Scientist: The only cysteine in this Mini-ribonuclease 3 from Eubacteriales sits on a helix, within the site we are considering for an antibody Fv.

The target sequence is: MIIPFFTVDLREASASVLAYIGDSVYELYVRCHVAEKFSTSSGKMHKHTIKYSSATSQAVAMRALEKELTEEEDKYYRRGRNSNPNSMSKNAAPADYMEATGFESLLGYLFLDNQNARMEYIISKAFEYIDSQNKG

The starting Fv is: VH: QVQLQESGPGLVKPSQTLSLTCSFSGFSLSIAFFQAGWIRQPSGKGLEWLAHILSNDKTYYNPSLKSRLTISKDTSKNQVSLKITSVTAADTAVYFCAHLTLLFKSFLYWGQGTLVTVSS VL: DIQMTQSTSSLSASVGDRVTITCRASQSISNNLNWYQQKPGKAVKLLIYYASRLESGVPSRFSGSGSGTDYTLTISSLQQEDFATYFCQQSNGLPFTFGQGTKLEIK

A model of the two together, with the target as the first chain:
Amino acid sequence: MIIPFFTVDLREASASVLAYIGDSVYELYVRCHVAEKFSTSSGKMHKHTIKYSSATSQAVAMRALEKELTEEEDKYYRRGRNSNPNSMSKNAAPADYMEATGFESLLGYLFLDNQNARMEYIISKAFEYIDSQNKG
Amino acid sequence: QVQLQESGPGLVKPSQTLSLTCSFSGFSLSIAFFQAGWIRQPSGKGLEWLAHILSNDKTYYNPSLKSRLTISKDTSKNQVSLKITSVTAADTAVYFCAHLTLLFKSFLYWGQGTLVTVSS
Amino acid sequence: DIQMTQSTSSLSASVGDRVTITCRASQSISNNLNWYQQKPGKAVKLLIYYASRLESGVPSRFSGSGSGTDYTLTISSLQQEDFATYFCQQSNGLPFTFGQGTKLEIK
């Protein structure tokens, strides 16, 4: 595994930076999961990837995960959730977009703070909640 | 709290099959990214990776033991098992099970190990 | 197979000492290197992953460094509980392989 060198101090990283990194890390895990389960067709893999990576799905996962967060994790989730004033209504669900940004910020924090095991647990639970989703 | 506990026969005769079981608590084998495997350590020697199994039942084996190894999991019992056929004195070791992380392939949670002696 | 060599099998040191344990790979492993601590009768503990990343709950006196083929575990101020055997492991490719271990003993 090769990981890009990152010199930004976690304590100084903005919520935008954390969410930006978290988005990439989450996408990697989604694609590994999809490729492992659905490695028959690239078109089908893309559709399954969107199922986990969409803002709506990330919001489903984050709402279900809220009670499992530590105090420190909740802090980084809330920084991300509250950080985006201007793009909130683009995709028809502003609350979902805010939750997704919070979810990505949480993952960026865990990744940059070297909490790989906790991050993998959170992502695995997210997939579980997304898979069990009923429209409600 | 995640805990792993190995269970094995203690003593096995040469040419027999060694069977080991690892029981997980505080952690479900049905979760995404599950990976677990077996490592052994002969007395006074280093660690040797034997095998690991993925959430989709894909298996990987140390080629030095070739086809003597079989790893499997039972998600309903929350257990991972290892079989080693045709054992010899060289298979005498402490056997560990461990949880393997997906991204960095590190053995994060380990059992405390179980000694298996192959006595001629 | 990628061979991992810990050239020192045993070290003697005193509480408070700075200790360095080295690990060399037979080919470049691109920081895919983990460090473990083993004490008799106890579960093995992951200390460092990806050459330099400290596992959660591991004391900050432990650090890892290196690149390519040469890697180092450092204990900045040795504590009583740190007397153990230390192993490196490469995760760059299968089979996963371990160094033979370095036993850290009380001087």

Numbering is sequential along each chain, with H: and L: marking the antibody's heavy and light chains and target residues left unprefixed. What kind of evidence do we have?

Colleague: Structures and outcomes alike are computed, so everything here about binding is a prediction rather than a measurement. Each mutant is made from the best design so far, the template, and compared with it.

Scientist: What does L:p.Arg53Asn do in CDR-L2?

Colleague: It is expected to hurt. A long, positively charged side chain becomes a short, neutral amide. Neither the starting design nor this mutant can be placed reliably on the target, so contacts offer no explanation. The template keeps its arginine.

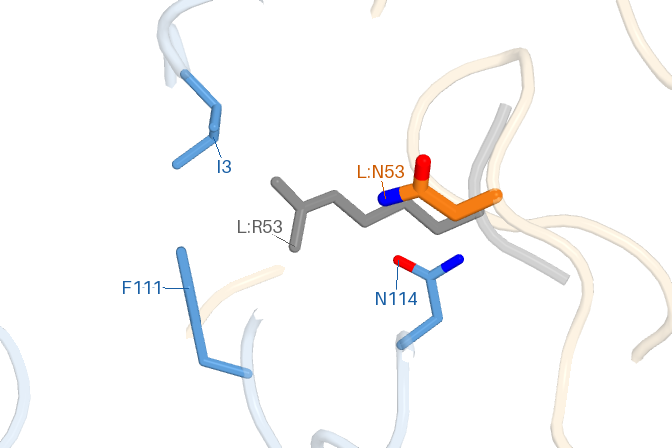
L:p.Arg53Asn is shown with the old side chain in gray, the new one in orange, and target Ile3, Phe111 and Asn114 in blue. The close-ups each come from a single predicted structure, whose polar contacts are dashed; the text follows the consensus of the predictions, so the two can differ.

Scientist: And L:p.Tyr50Thr, in the same loop?

Colleague: This change is also expected to hurt. Threonine keeps a hydroxyl but gives up the ring and much of the reach. Either loss might matter, though with both complexes uncertain, that is an inference from chemistry alone. L:Tyr50 stays.

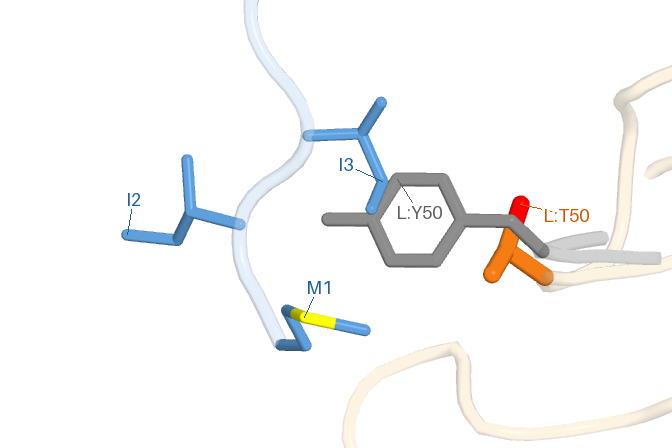
L:p.Tyr50Thr is shown with target Met1, Ile2 and Ile3.

Scientist: Over in CDR-H1, how does H:p.Ala32Lys fare?

Colleague: Lysine there is expected to hurt. It puts a long, charged chain in place of a methyl group, but without a dependable structure I cannot separate bulk from charge. The starting design remains the template.

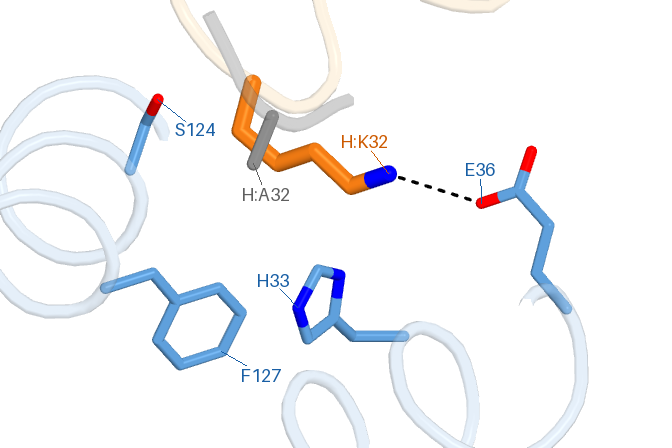
H:p.Ala32Lys appears with target His33, Glu36, Ser124 and Phe127.

Scientist: What about H:p.Ile31Leu, next door?

Colleague: That is expected to help, and the mutant becomes the template. With isoleucine, the antibody's placement is unresolved. Now H:Leu31 lies against a target helix, touching Tyr121, Ser124, Lys125 and Glu128. The two side chains are isomers, so shape is the likely cause. Leucine branches farther from the backbone, which may let it settle against the tyrosine ring and the carbon stems of the charged residues.

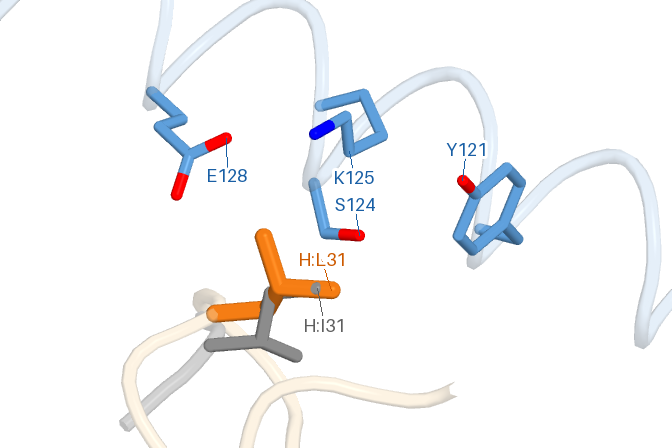
H:p.Ile31Leu is drawn with target Tyr121, Ser124, Lys125 and Glu128.

Scientist: Staying in that loop, what comes of H:p.Phe33Ile?

Colleague: We expect it to hurt. In the template, H:Phe33 rests against Tyr29, Ile123, Ser124 and Phe127, a largely hydrophobic patch with aromatic rings of its own. The mutant has no trustworthy placement. Isoleucine is hydrophobic too, so the patch probably favors the breadth of a flat ring, and phenylalanine is retained.

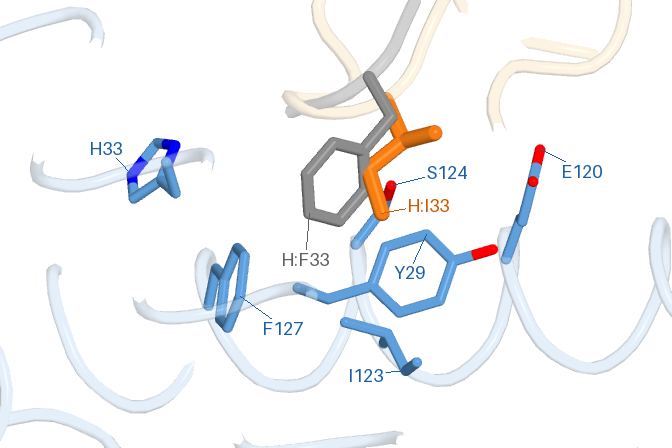
H:p.Phe33Ile is shown with target residues including Tyr29, Ile123, Ser124 and Phe127.

Scientist: In CDR-H3, what is the prediction for H:p.Leu103His?

Colleague: Histidine is expected to hurt. H:Leu103 touches Met1, while its backbone hydrogen-bonds to Glu120. The mutant complex is too uncertain to say what survives. A rigid, polar ring may be a poor substitute for leucine beside methionine, and the template is unchanged.

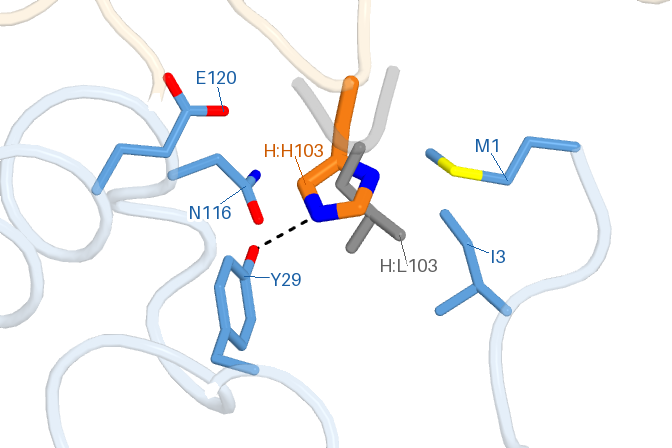
H:p.Leu103His appears with target Met1, Ile3, Tyr29, Asn116 and Glu120.

Scientist: And H:p.Leu103Lys at the same position?

Colleague: It too is expected to hurt, so leucine stays. Lysine preserves the Met1 contact and the backbone bond to Glu120, but the surroundings shift. H:Phe33 gains contact with Glu120, H:Phe104 with Met1, and L:Arg53 with Ile3. Meanwhile H:Leu102 leaves Tyr29, H:Leu108 leaves Ala117, and L:Asn32 loses its hydrogen bond to the Met1 backbone. Perhaps accommodating a longer, charged chain disturbs the fit that leucine allows.

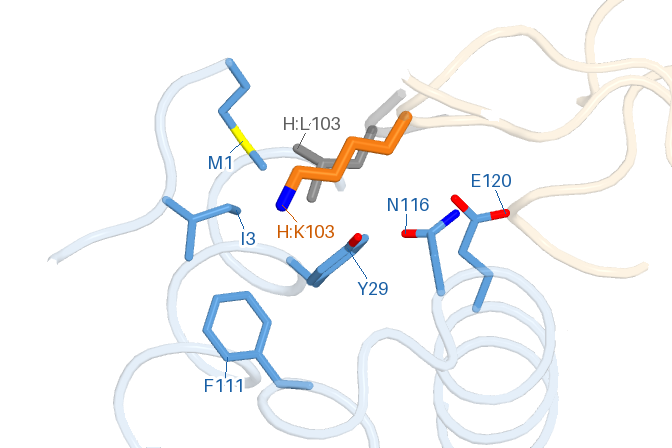
H:p.Leu103Lys is drawn with target residues including Met1, Ile3, Tyr29 and Glu120.

Scientist: One residue earlier, how does H:p.Leu102Phe compare?

Colleague: This change is expected to help a great deal, and it is carried forward. H:Leu102 touches Tyr29 and hydrogen-bonds to Glu120 through its backbone. Phenylalanine keeps both interactions and also reaches Cys32, that lone cysteine, although H:Phe33 loses contact with Ser124. Aromatic rings pack well against sulfur and other rings, so it plausibly fills space that leucine leaves open.

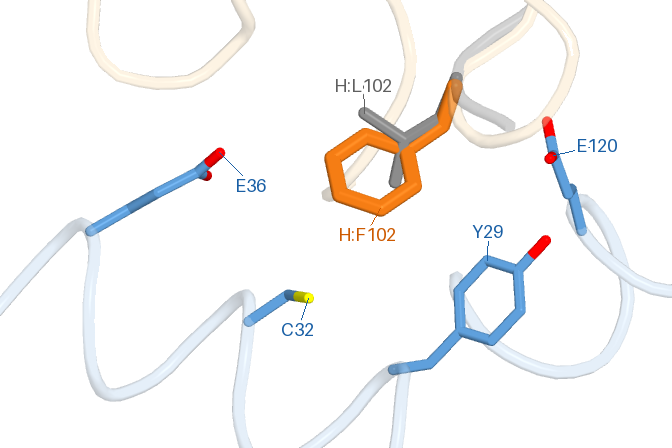
H:p.Leu102Phe is shown with target Tyr29, Cys32, Glu36 and Glu120.

Scientist: Back in CDR-H1, what does H:p.Phe27Lys do?

Colleague: It is expected to hurt badly. H:Phe27 lies against Tyr121, which H:Leu31 also touches, whereas the lysine mutant cannot be positioned with confidence. My inference is that a flexible, charged chain cannot replace the packing between the rings, and it may also unsettle the loop. The template keeps phenylalanine.

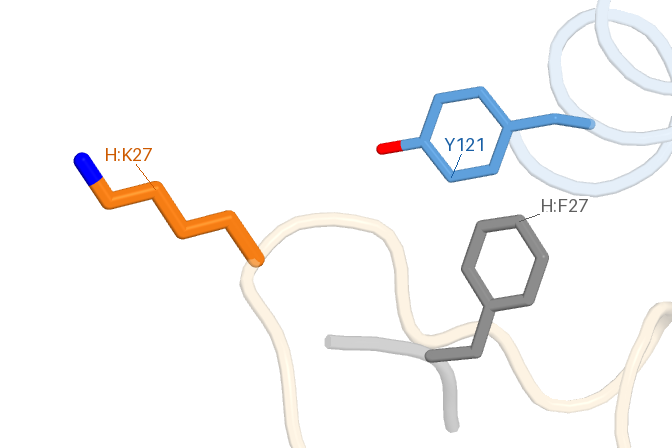
H:p.Phe27Lys is laid onto the earlier design's pose, with target Tyr121 drawn.

Scientist: What happens in CDR-H3 with H:p.Phe102Trp?

Colleague: The larger ring is expected to hurt. Tryptophan still meets Tyr29 and Cys32 and keeps the backbone bond to Glu120, but H:Phe33 no longer touches Ile123. The extra bulk may nudge neighboring contacts out of place. Between the smaller leucine and the larger tryptophan, phenylalanine seems to fit best, and it stays.

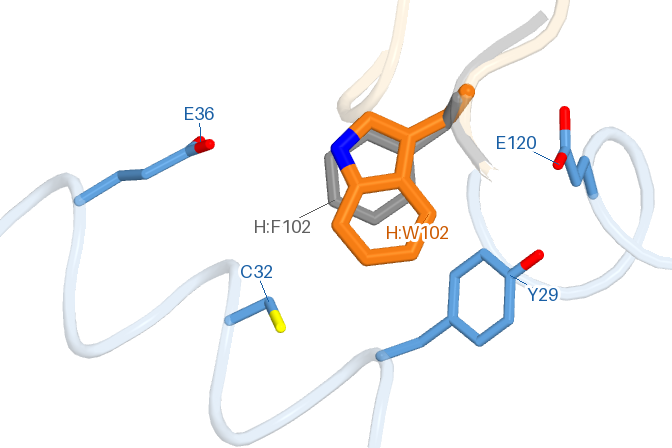
H:p.Phe102Trp appears with target Tyr29, Cys32, Glu36 and Glu120.

Scientist: How about L:p.Ser56Asn in CDR-L2?

Colleague: It is expected to be roughly neutral, so the template stands. Serine and asparagine each only graze Gln115, and L:Tyr50 loses its contact with Met1 at no evident cost. This looks like a rim position where either small polar residue will do.

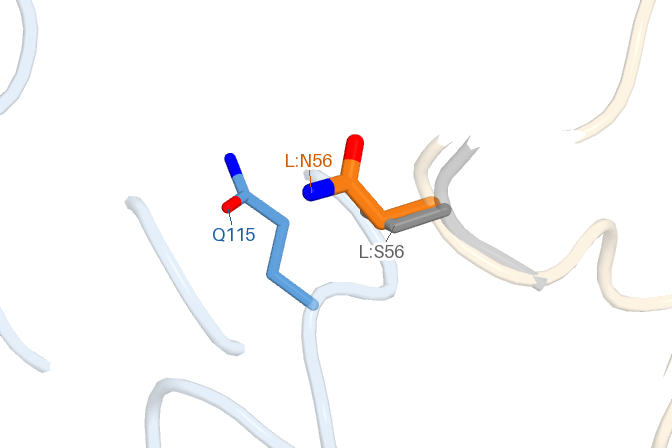
L:p.Ser56Asn is drawn with target Gln115.

Scientist: And H:p.Leu108Val, toward the end of CDR-H3?

Colleague: Valine is expected to help, and it joins the template. Both side chains touch Ala117, so the visible differences lie elsewhere. H:Thr101 and H:Tyr109 now meet Ala117 too, and H:Leu103 reaches Tyr29. Alanine protrudes very little from its helix, and a shorter partner may let the surrounding loop sit closer.

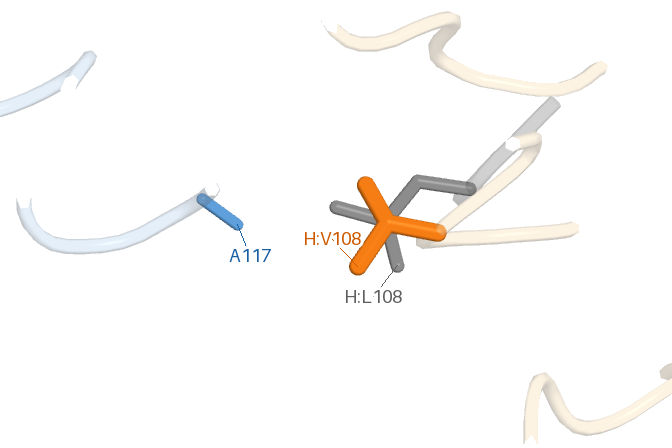
H:p.Leu108Val is shown with target Ala117.

Scientist: What does the same substitution do as H:p.Leu103Val?

Colleague: Here it is expected to hurt. Valine retains the contacts with Met1 and Tyr29 and the backbone bond to Glu120, so these do not explain the result. Since histidine and lysine also fall behind, I infer that this position favors leucine's combination of reach and nonpolar character. Leucine is kept.

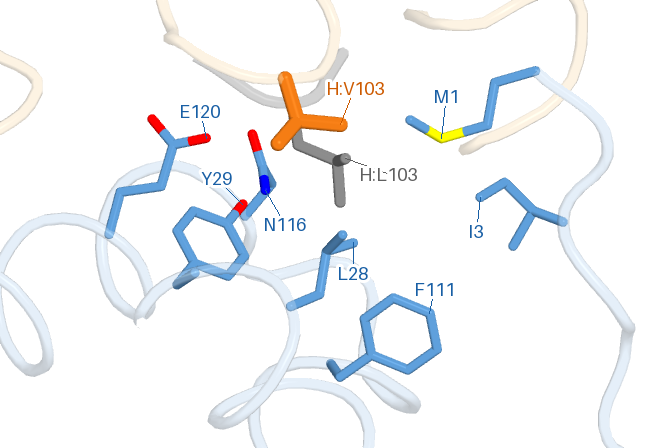
H:p.Leu103Val appears with target residues including Met1, Leu28, Tyr29 and Glu120.

Scientist: How does H:p.Leu31Asn fare in CDR-H1?

Colleague: We expect that to hurt severely. H:Leu31 spans Tyr121, Ser124, Lys125 and Glu128, but asparagine holds on to Ser124 alone, and H:Phe33 also loses contact with target His33. Asparagine branches at the same point as leucine but is polar. Taken with the isoleucine comparison, this suggests that both shape and hydrophobicity count, even against a fairly polar stretch of helix. H:Leu31 remains.

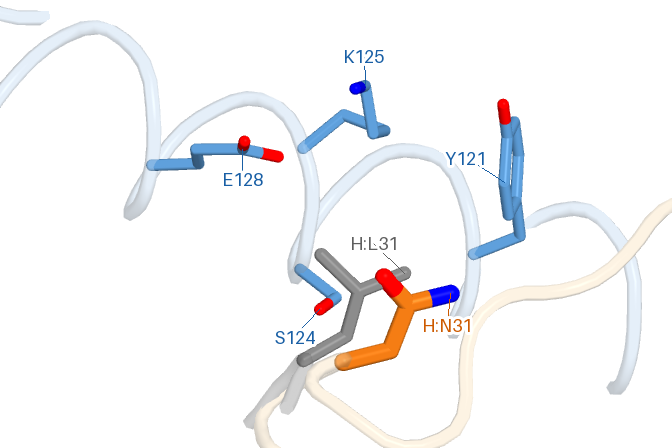
H:p.Leu31Asn is drawn with target Tyr121, Ser124, Lys125 and Glu128.

Scientist: What about the framework change L:p.Tyr49Gln?

Colleague: It is expected to hurt and is not adopted. L:Tyr49 lies against Asn114 and Asn116 and hydrogen-bonds to the Asn114 backbone, while glutamine merely brushes those residues. The backbone of L:Leu54 gains a hydrogen bond to Asn114 and L:Ser56 settles against Gln115, but H:Phe33 parts from target His33 and H:Leu103 from Tyr29. The new contacts apparently cannot make up for a ring that both packs and holds a hydroxyl in position.

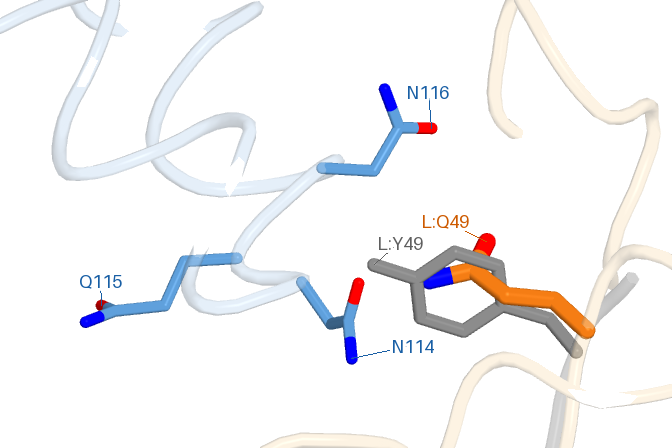
L:p.Tyr49Gln is shown with target Asn114, Gln115 and Asn116.

Scientist: And H:p.Phe104Thr in CDR-H3?

Colleague: Threonine is expected to hurt, so phenylalanine stays. The ring's packing against Ile3 and Asn116 gives way to a hydrogen bond with Asn116. L:Arg53 also gains a hydrogen bond to the Pro4 backbone, while H:Leu103 loses Tyr29. Polar groups must give up water to pair with each other, so the new bonds may be worth less than the lost nonpolar contact.

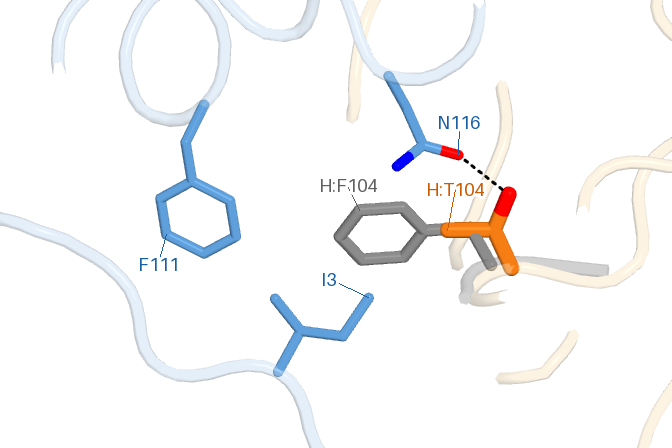
H:p.Phe104Thr appears with target Ile3, Phe111 and Asn116.

Scientist: Which design comes out best overall?

Colleague: The one carrying H:p.Ile31Leu/p.Leu102Phe/p.Leu108Val, with the light chain unchanged. It is predicted to bind far better than the start, and its interface is modelled with confidence.

Its sequence is: VH: QVQLQESGPGLVKPSQTLSLTCSFSGFSLSLAFFQAGWIRQPSGKGLEWLAHILSNDKTYYNPSLKSRLTISKDTSKNQVSLKITSVTAADTAVYFCAHLTFLFKSFVYWGQGTLVTVSS VL: DIQMTQSTSSLSASVGDRVTITCRASQSISNNLNWYQQKPGKAVKLLIYYASRLESGVPSRFSGSGSGTDYTLTISSLQQEDFATYFCQQSNGLPFTFGQGTKLEIK

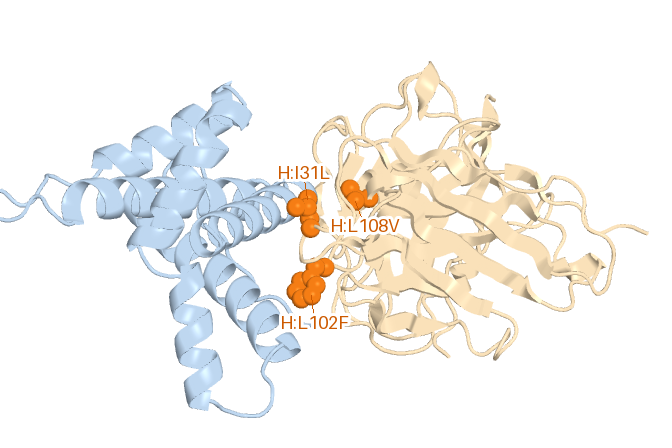
The whole final complex shows the target in pale blue and the binder in pale orange, with the side chains that differ from the start as orange spheres.

Scientist: So what does this target want from a binder?

Colleague: The predictions favor closely fitted hydrophobic side chains across its helices. In CDR-H1, that means the H:Phe27 ring on Tyr121, H:Leu31 along the helical face from Tyr121 to Glu128, and the H:Phe33 ring among Tyr29, His33, Ile123 and Phe127. In CDR-H3, they favor H:Phe102 against Tyr29 and Cys32, and H:Leu103 against Met1 and Tyr29, with both backbones hydrogen-bonded to Glu120. H:Phe104 covers Ile3 and Asn116, while the compact H:Val108 shares Ala117 with H:Thr101 and H:Tyr109.

The light chain adds packing and hydrogen bonds at the target's loops, through L:Tyr49 and L:Arg53 at Asn114 and L:Tyr50 at Ile3. At the rim, L:Ser56 tolerates asparagine.

The predictions disfavor putting polar or charged residues at the hydrophobic contacts, or giving up an interface ring, even for a new hydrogen bond. Size is best judged position by position: phenylalanine over leucine or tryptophan at H:102, leucine over valine at H:103, and valine over leucine at H:108.